The target, a helix-turn-helix DNA binding protein, has the sequence: MTLQDDPVLTPEEAARLLRMAESTLKRWRRETRKEKTQIGPHWVVLSRSRVGYRRSAIDAYLSSREQRADG

The starting design, an 83-residue minibinder, has the sequence: SEAIIAALLALQSKLNRKYSRAIKSLKKQLKSAKKLLKKAGKEDKEDRKILKSIIEQIQDAIDMYTNSYEWDSRLLKAALAAQ

Folding the sequences together gives this model.
């Protein structure tokens, strides 16, 4: 079962995995809320003061950005 | 029980009003701060830096209240579902 292999990453960990600045993820969360259109990976609210990213959400974002050779 | 449900619904209404008012006030402040930044001349580098910092702080506050609302609302909905 792979469901338990889907850890929740901190924004710092998610940014490192994506090779991005953490501030980029923060800006994308703000833009998503403002535009009501998902920009960047989905996040989860972990507490009143914390958000996180499931690894599967990071992977889904990367999959959606893949270039196709048959273009 | 019915009494607990009524109390939770009243709390939900109070929660919605509290966060809506706070976020609306902050968004008004953000709009004002952005307008001031637009009016600041490009030669006013220190003033522009201060305004950008204030805008970031207001945006951080909006983020915090939005997260708090989502979290509190989730807990409240779970408590209602358990009744």
């Amino acid at each position: 079962m792979t469901l338990q292999d889907d850890p929740v990453l901190t924004p710092e960990e998610a940014a490192r995995l994506l090779r991005m600045a953490e501030s980029t993820l923060k800006r994308w969360r703000r833009e998503t809320r403002k535009e009501k259109t998902q920009i960047g990976p989905h996040w989860v609210v972990l507490s009143r003061s914390r958000v996180g990213y499931r690894r599967s959400a990071i992977d889904a974002y990367l999959s959606s950005r893949e270039q196709r050779a048959d273009g | 029980s019915e009494a607990i449900i009524a109390a939770l619904l009243a709390l939900q209404s109070k929660l919605n009003r509290k966060y809506s008012r706070a976020i609306k006030s902050l968004k008004k402040q953000l709009k004002s701060a952005k307008k001031l930044l637009k009016k600041a001349g490009k030669e006013d580098k220190e003033d522009r830096k201060i305004l950008k910092s204030i805008i970031e702080q207001i945006q951080d506050a909006i983020d915090m209240y939005t997260n708090s609302y989502e979290w509190d609302s989730r807990l409240l909905k779970a408590a209602l579902a358990a009744q």

The site on the target comprises K26, R30 and R33 in helices, V45, L46, S47, R50 and V51 in strands, and R48 and S49 in a loop. The binder meets it mainly through its second helix, at positions 56 to 72. Every complex here is a model, and every outcome is predicted from those models rather than measured. Each round mutates the working design, the best binder so far, and is judged against it.

Binder Q59 hydrogen-bonds to and rests against target R30, while binder R74 has no lasting contact. Following Q59L/R74Q, how does predicted binding compare with the starting design's?

It is better, and this becomes the working design. L59 loses the hydrogen bond but still lies against R30, and Q74 grazes target V45. Leucine may suit the arginine's hydrocarbon stem, and removing R74 may ease repulsion from this basic site; either could be responsible.

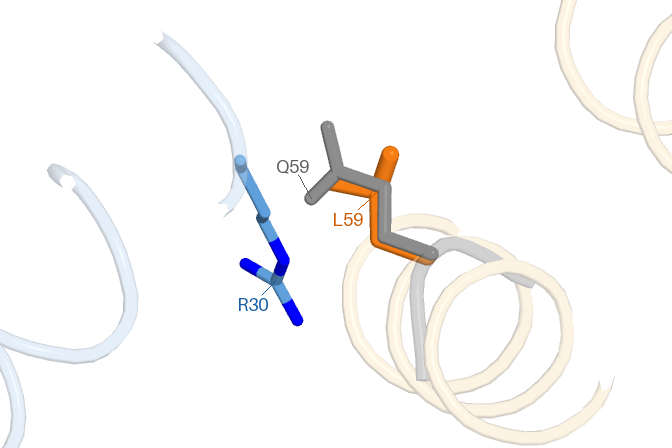
Q59L beside target R30, with the old side chain gray, the new one orange and target residues blue. Dashes in these pictures mark polar contacts in a single prediction; the text follows the consensus of the predictions, so the two can differ.

Binder K27, in the first helix, makes no steady contact, and W71 covers target V45, L46, S47 and R48. True or false: K27E/W71F changes predicted binding very little.

False; it improves, and both mutations are kept. F71 covers the same residues, E27 stays clear of the target, and binder S68 gains a backbone-to-backbone hydrogen bond with R48. The smaller ring may let the helix settle closer, though added negative charge could also help.

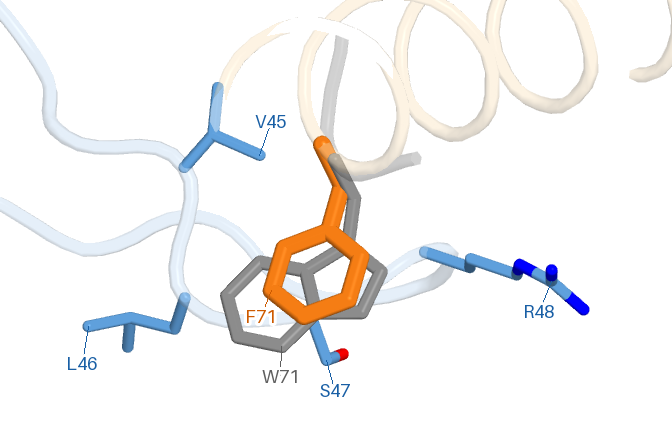
W71F with target V45, L46, S47 and R48.

Binder S68 touches target R48 and hydrogen-bonds to its backbone, while E70 forms a salt bridge with target R33. Should S68A/E70Q be prioritized for making?

No; predicted binding falls. A68 keeps the backbone-to-backbone bond but lacks serine's hydroxyl, Q70 only brushes R33 and V45, and binder N67 loses its hydrogen bond to R33. The weakened hold on R33 is a plausible cause.

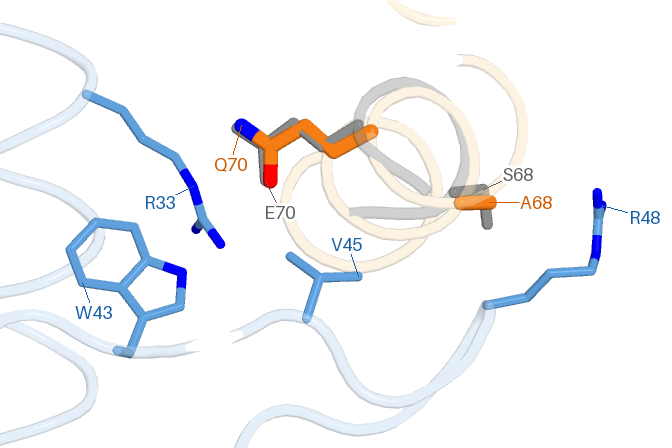
S68A/E70Q with target R33, W43, V45 and R48.

Binder D60 forms salt bridges with target K26 and R30, and F71 lies across V45 to R48. How does D60L/F71T change predicted affinity?

It probably lowers it greatly. The binder shifts to another pose, with L60 against target T24 and T71 making no lasting contact. Losing a charged anchor and a hydrophobic one together likely unseats the helix.

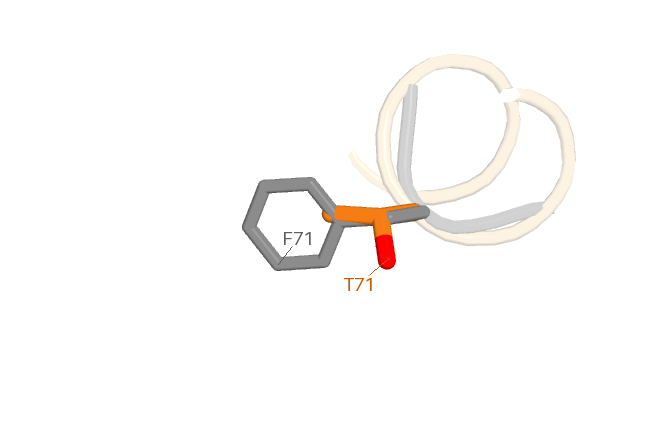
F71T, with the earlier binder overlaid on the variant's pose and no target residue near enough to draw.

Binder D63 rests against target R30 and pairs with its charge, while Q74 grazes V45. Does D63E/Q74V favor or disfavor binding in the model?

It strongly disfavors it. E63 bridges to target R29 and R33 instead, and V74 has no steady partner. Binder N67 now touches V45, but hydrogen bonds from N67 and S68 to the S47–R48 backbone are lost. The longer acid may pull the helix out of alignment despite having the same charge.

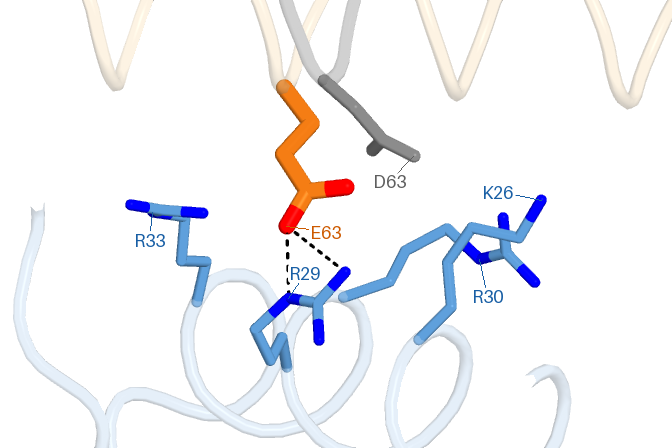
D63E with target K26, R29, R30 and R33.

Binder L59 leans on target R30, and E70 pairs with R33. How does L59E/E70L look for predicted binding?

Poor; it deteriorates. E59 adds a salt bridge to R30, L70 touches V45, and binder D63 picks up R33. However, E70's bridge, N67's bond to R33 and S68's backbone-to-backbone bond with R48 all vanish. The new charge pairs apparently cannot make up for these.

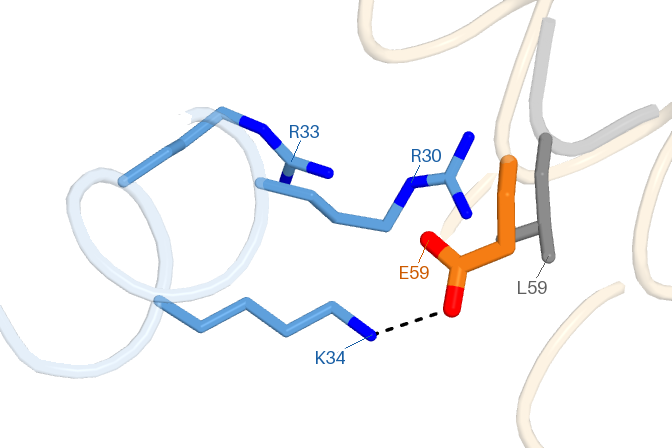
L59E with target R30, R33 and K34.

Binder F71 spans target V45 to R48, and Q74 just reaches V45. Following F71Y/Q74E, how does the binder compare with the working design?

It is predicted to bind comparably, and the working design stays. Y71 covers the same residues, while E74 makes no steady contact. The patch seems to tolerate the added hydroxyl, and position 74 appears peripheral.

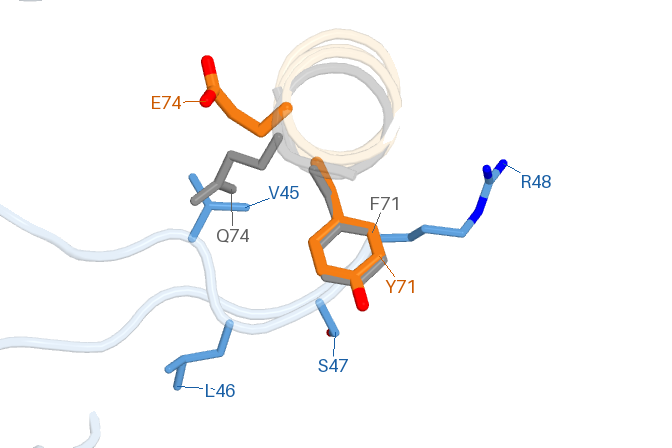
F71Y/Q74E with target V45, L46, S47 and R48.

Binder D63 pairs with target R30, and S68 bonds to the backbone of R48. True or false: D63S/S68T leaves predicted binding nearly unchanged.

False; it deteriorates sharply. The binder cannot be placed reliably, so its contacts are unknown. Serine cannot balance R30's charge, and threonine's extra methyl might crowd the loop.

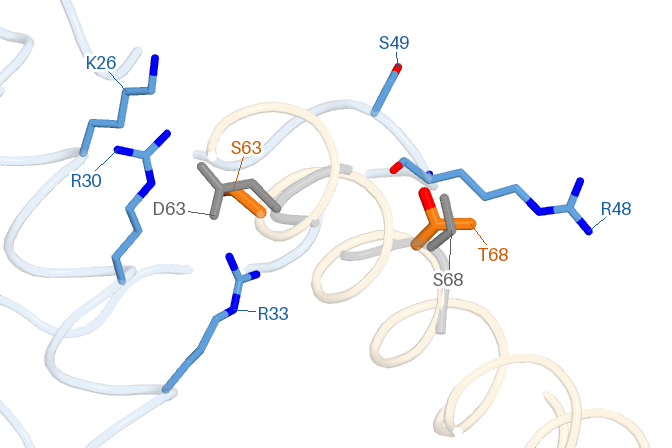
D63S/S68T overlaid on the earlier pose, with target K26, R30, R33, R48 and S49.

Binder L59 sits against target R30, and F71 against V45 to R48. Does L59D/F71W deserve priority for making?

No; predicted binding falls steeply, and no trustworthy pose emerges. Tryptophan was accommodated at 71 in the starting design, so suspicion leans toward aspartate, which offers little nonpolar surface and adds charge beside the binder's existing acids.

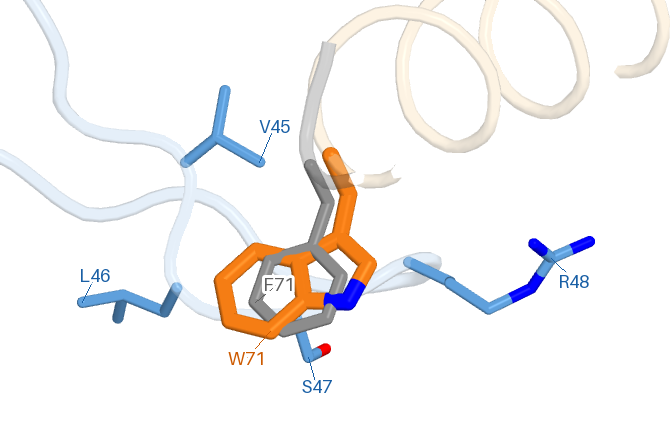
F71W with target V45, L46, S47 and R48.

Binder F71 covers target V45 to R48, and D72 forms a salt bridge with R48. What does F71L/D72E do to predicted affinity?

It probably raises it, and both mutations join the working design. L71 touches only V45 and S47, and E72 has no lasting contact. Binder M64 and N67 now lie against R48, and N67 against V45 too, while S68 loses its packing and backbone-to-backbone bond with R48, and N67 its bond to S47. This rearrangement may give a snugger fit, though neither mutation can be credited alone.

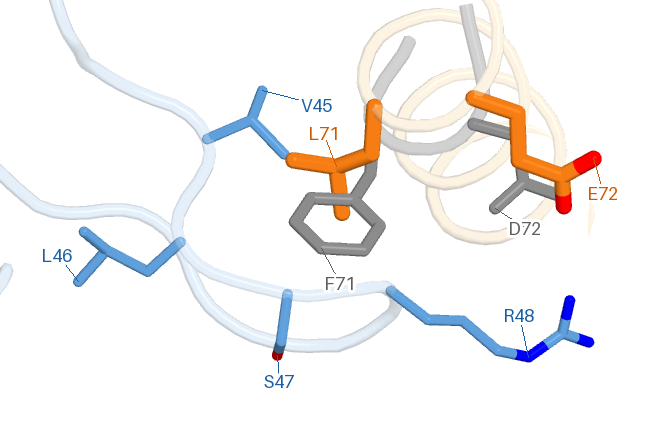
F71L/D72E with target V45, L46, S47 and R48.

Binder D63 holds target R30, and L71 contacts V45 and S47. Is D63I/L71Y expected to favor or disfavor binding?

It is expected to disfavor it heavily, and the binder's placement is uncertain. Tyrosine was tolerated at 71 earlier, making loss of the aspartate the likelier cause.

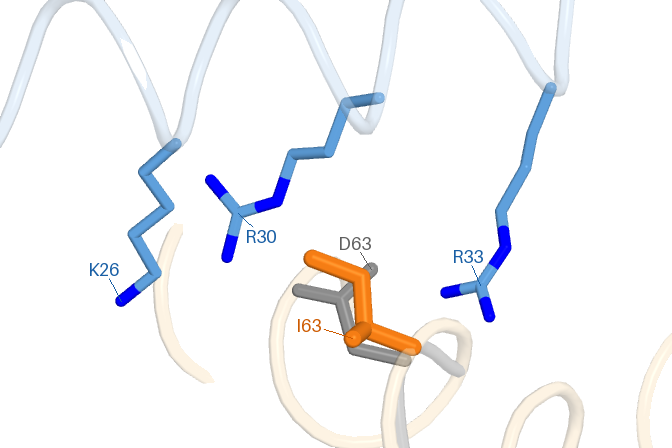
D63I overlaid on the earlier pose, with target K26, R30 and R33.

Binder L59 rests on target R30, and M64 on R48. How does L59Y/M64Y look for binding in the model?

Poor; it declines. Y59 still meets R30, Y64 touches R48 and S49, and binder S68 and L71 also reach R48. D63 gains a bridge to R33 but no longer packs against R30. The bulky rings may displace the helix, though the contacts give no clear explanation.

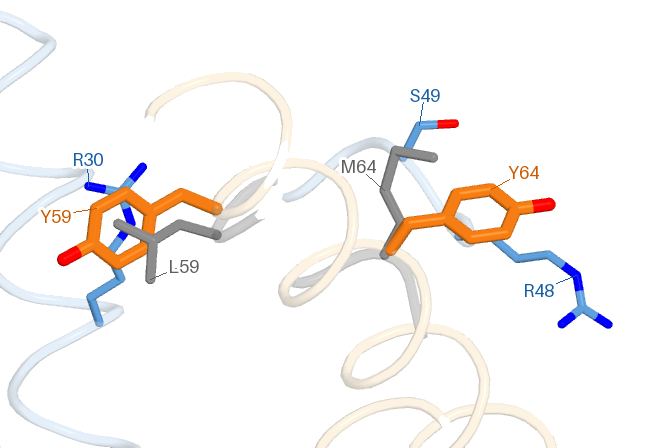
L59Y/M64Y with target R30, R48 and S49.

Binder D63 pairs with target R30, and M64 lies along R48. Following D63E/M64L, how does predicted binding compare with the working design's?

It is far worse, with no dependable pose. This second setback with glutamate suggests that side-chain length matters at 63, though leucine at 64 may contribute.

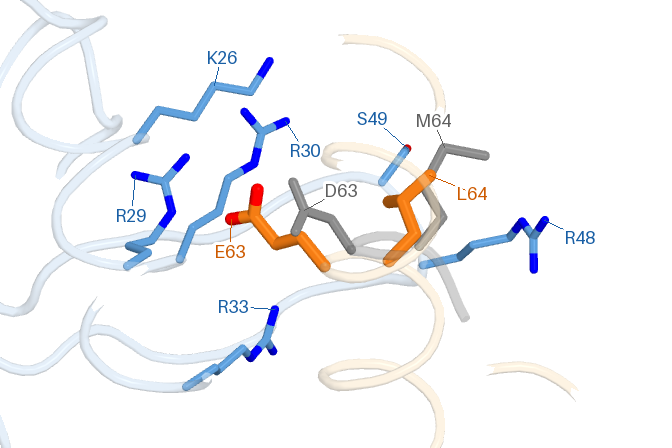
D63E/M64L overlaid on the earlier pose, with target K26, R29, R30, R33, R48 and S49.

Binder D60 bridges target K26 and R30, and E70 bridges R33. True or false: D60G/E70A has little effect on predicted binding.

False; it deteriorates greatly, and the model finds no convincing arrangement. Both acids are gone, probably leaving the basic patch short of partners, and glycine may also loosen the helix.

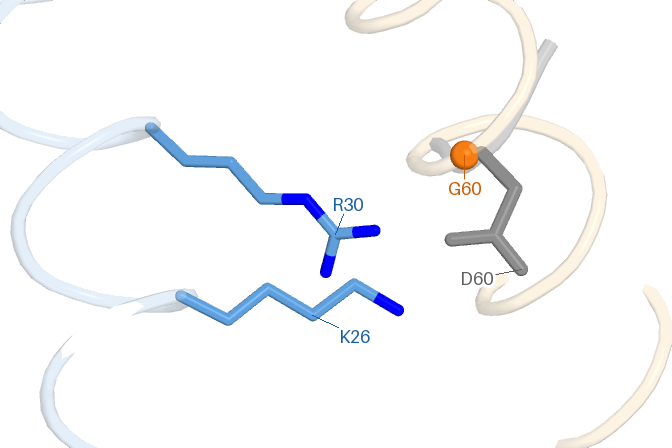
D60G overlaid on the earlier pose, with target K26 and R30.

Binder L59 contacts target R30, and E70 pairs with R33. Should L59P/E70L be high on the list to make?

No; predicted binding drops steeply, and the pose is unresolved. Proline tends to disrupt a helix, and leucine cannot pair with R33's charge, so both are plausible causes.

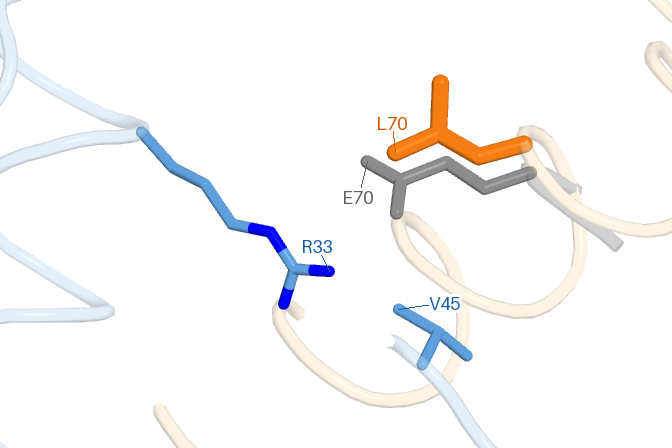
E70L overlaid on the earlier pose, with target R33 and V45.

Binder L59 lies against target R30, and M64 against R48. How does L59D/M64Y affect predicted affinity?

It probably lowers it greatly. D59 touches R30 and bridges to it, while Y64 and binder S68 and L71 contact R48. D63 gains a bridge to R33 as E70 loses its own. L59Y/M64Y fell less, so aspartate appears to suit 59 less than tyrosine does, despite the attractive charge.

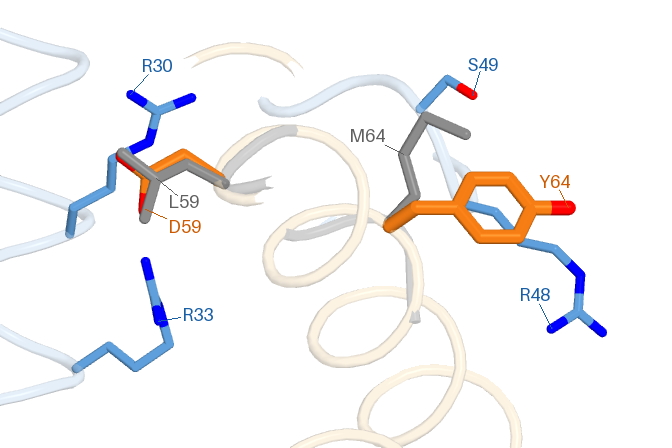
L59D/M64Y with target R30, R33, R48 and S49.

Binder E56 forms salt bridges with target K26 and R30, and E70 with R33. Does E56Q/E70R favor or disfavor predicted binding?

It disfavors it strongly, and the complex cannot be modelled with confidence. Glutamine removes a negative charge, while arginine at 70 would likely repel R33.

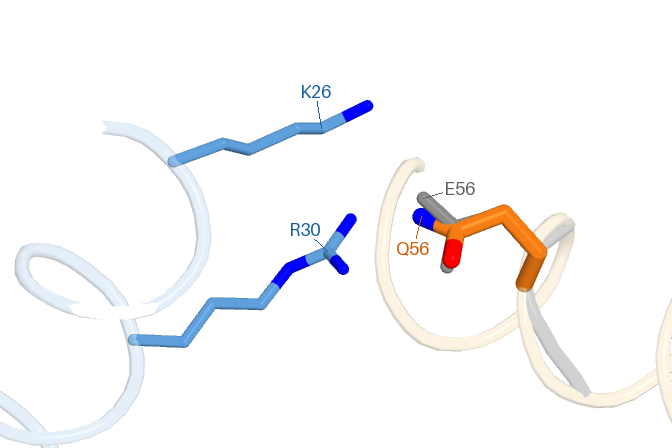
E56Q overlaid on the earlier pose, with target K26 and R30.

Binder N67 hydrogen-bonds to target R33 and the R48 backbone while touching V45 and R48, and L71 contacts V45 and S47. How does N67V/L71V look for predicted binding?

Very poor; it deteriorates sharply, leaving no reliable pose. Valine's side chain cannot make asparagine's hydrogen bonds, and at 71 it may be too short for the strand.

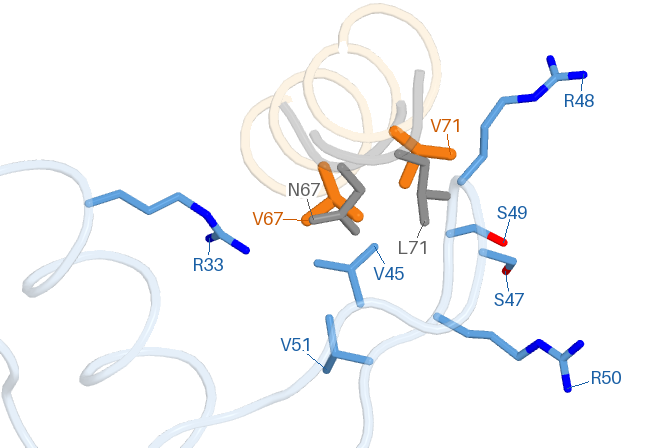
N67V/L71V with target R33, V45, S47, R48, S49, R50 and V51.

The best design overall comes from F71L/D72E and differs from the start by K27E/Q59L/W71L/D72E/R74Q. It is predicted to bind far better than the starting design, with a confidently modelled interface.

Its sequence is: SEAIIAALLALQSKLNRKYSRAIKSLEKQLKSAKKLLKKAGKEDKEDRKILKSIIEQILDAIDMYTNSYELESQLLKAALAAQ

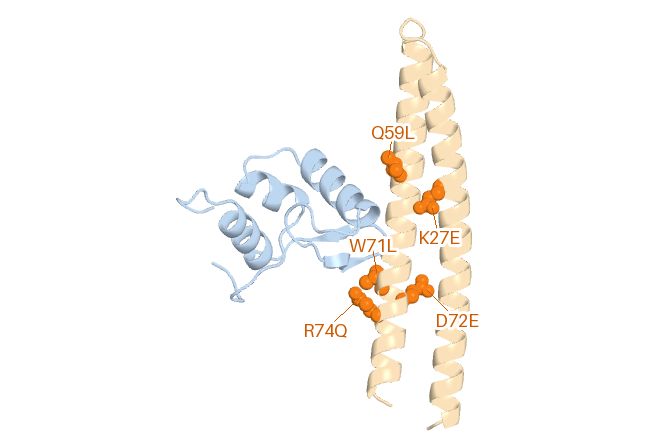
The final complex, target pale blue and binder pale orange, with side chains that differ from the start as orange spheres.

The predictions favor a helix that presents acids to the target's basic patch: E56 and D60 for K26 and R30, D63 for R30, and E70 for R33, which binder T66 also touches. Every variant replacing one of these acids fares worse, even with glutamate at 63, although each carries a second mutation. At 59, leucine against R30 is preferred to another acid.

Toward the target's strand and loop, the predictions favor M64 along R48, N67 linking R33 to the R48 backbone, a small polar S68 bonding to R48, and a sizeable hydrophobic side chain at 71 over V45 and S47. Leucine fills that place in the best design, and aromatic rings can also fit. Binder positions 27, 72 and 74 carry little of the final interface. The models argue against short, branched residues at 67 and 71, tyrosine at 64, proline or glycine in the contact helix, and positive charge facing R33.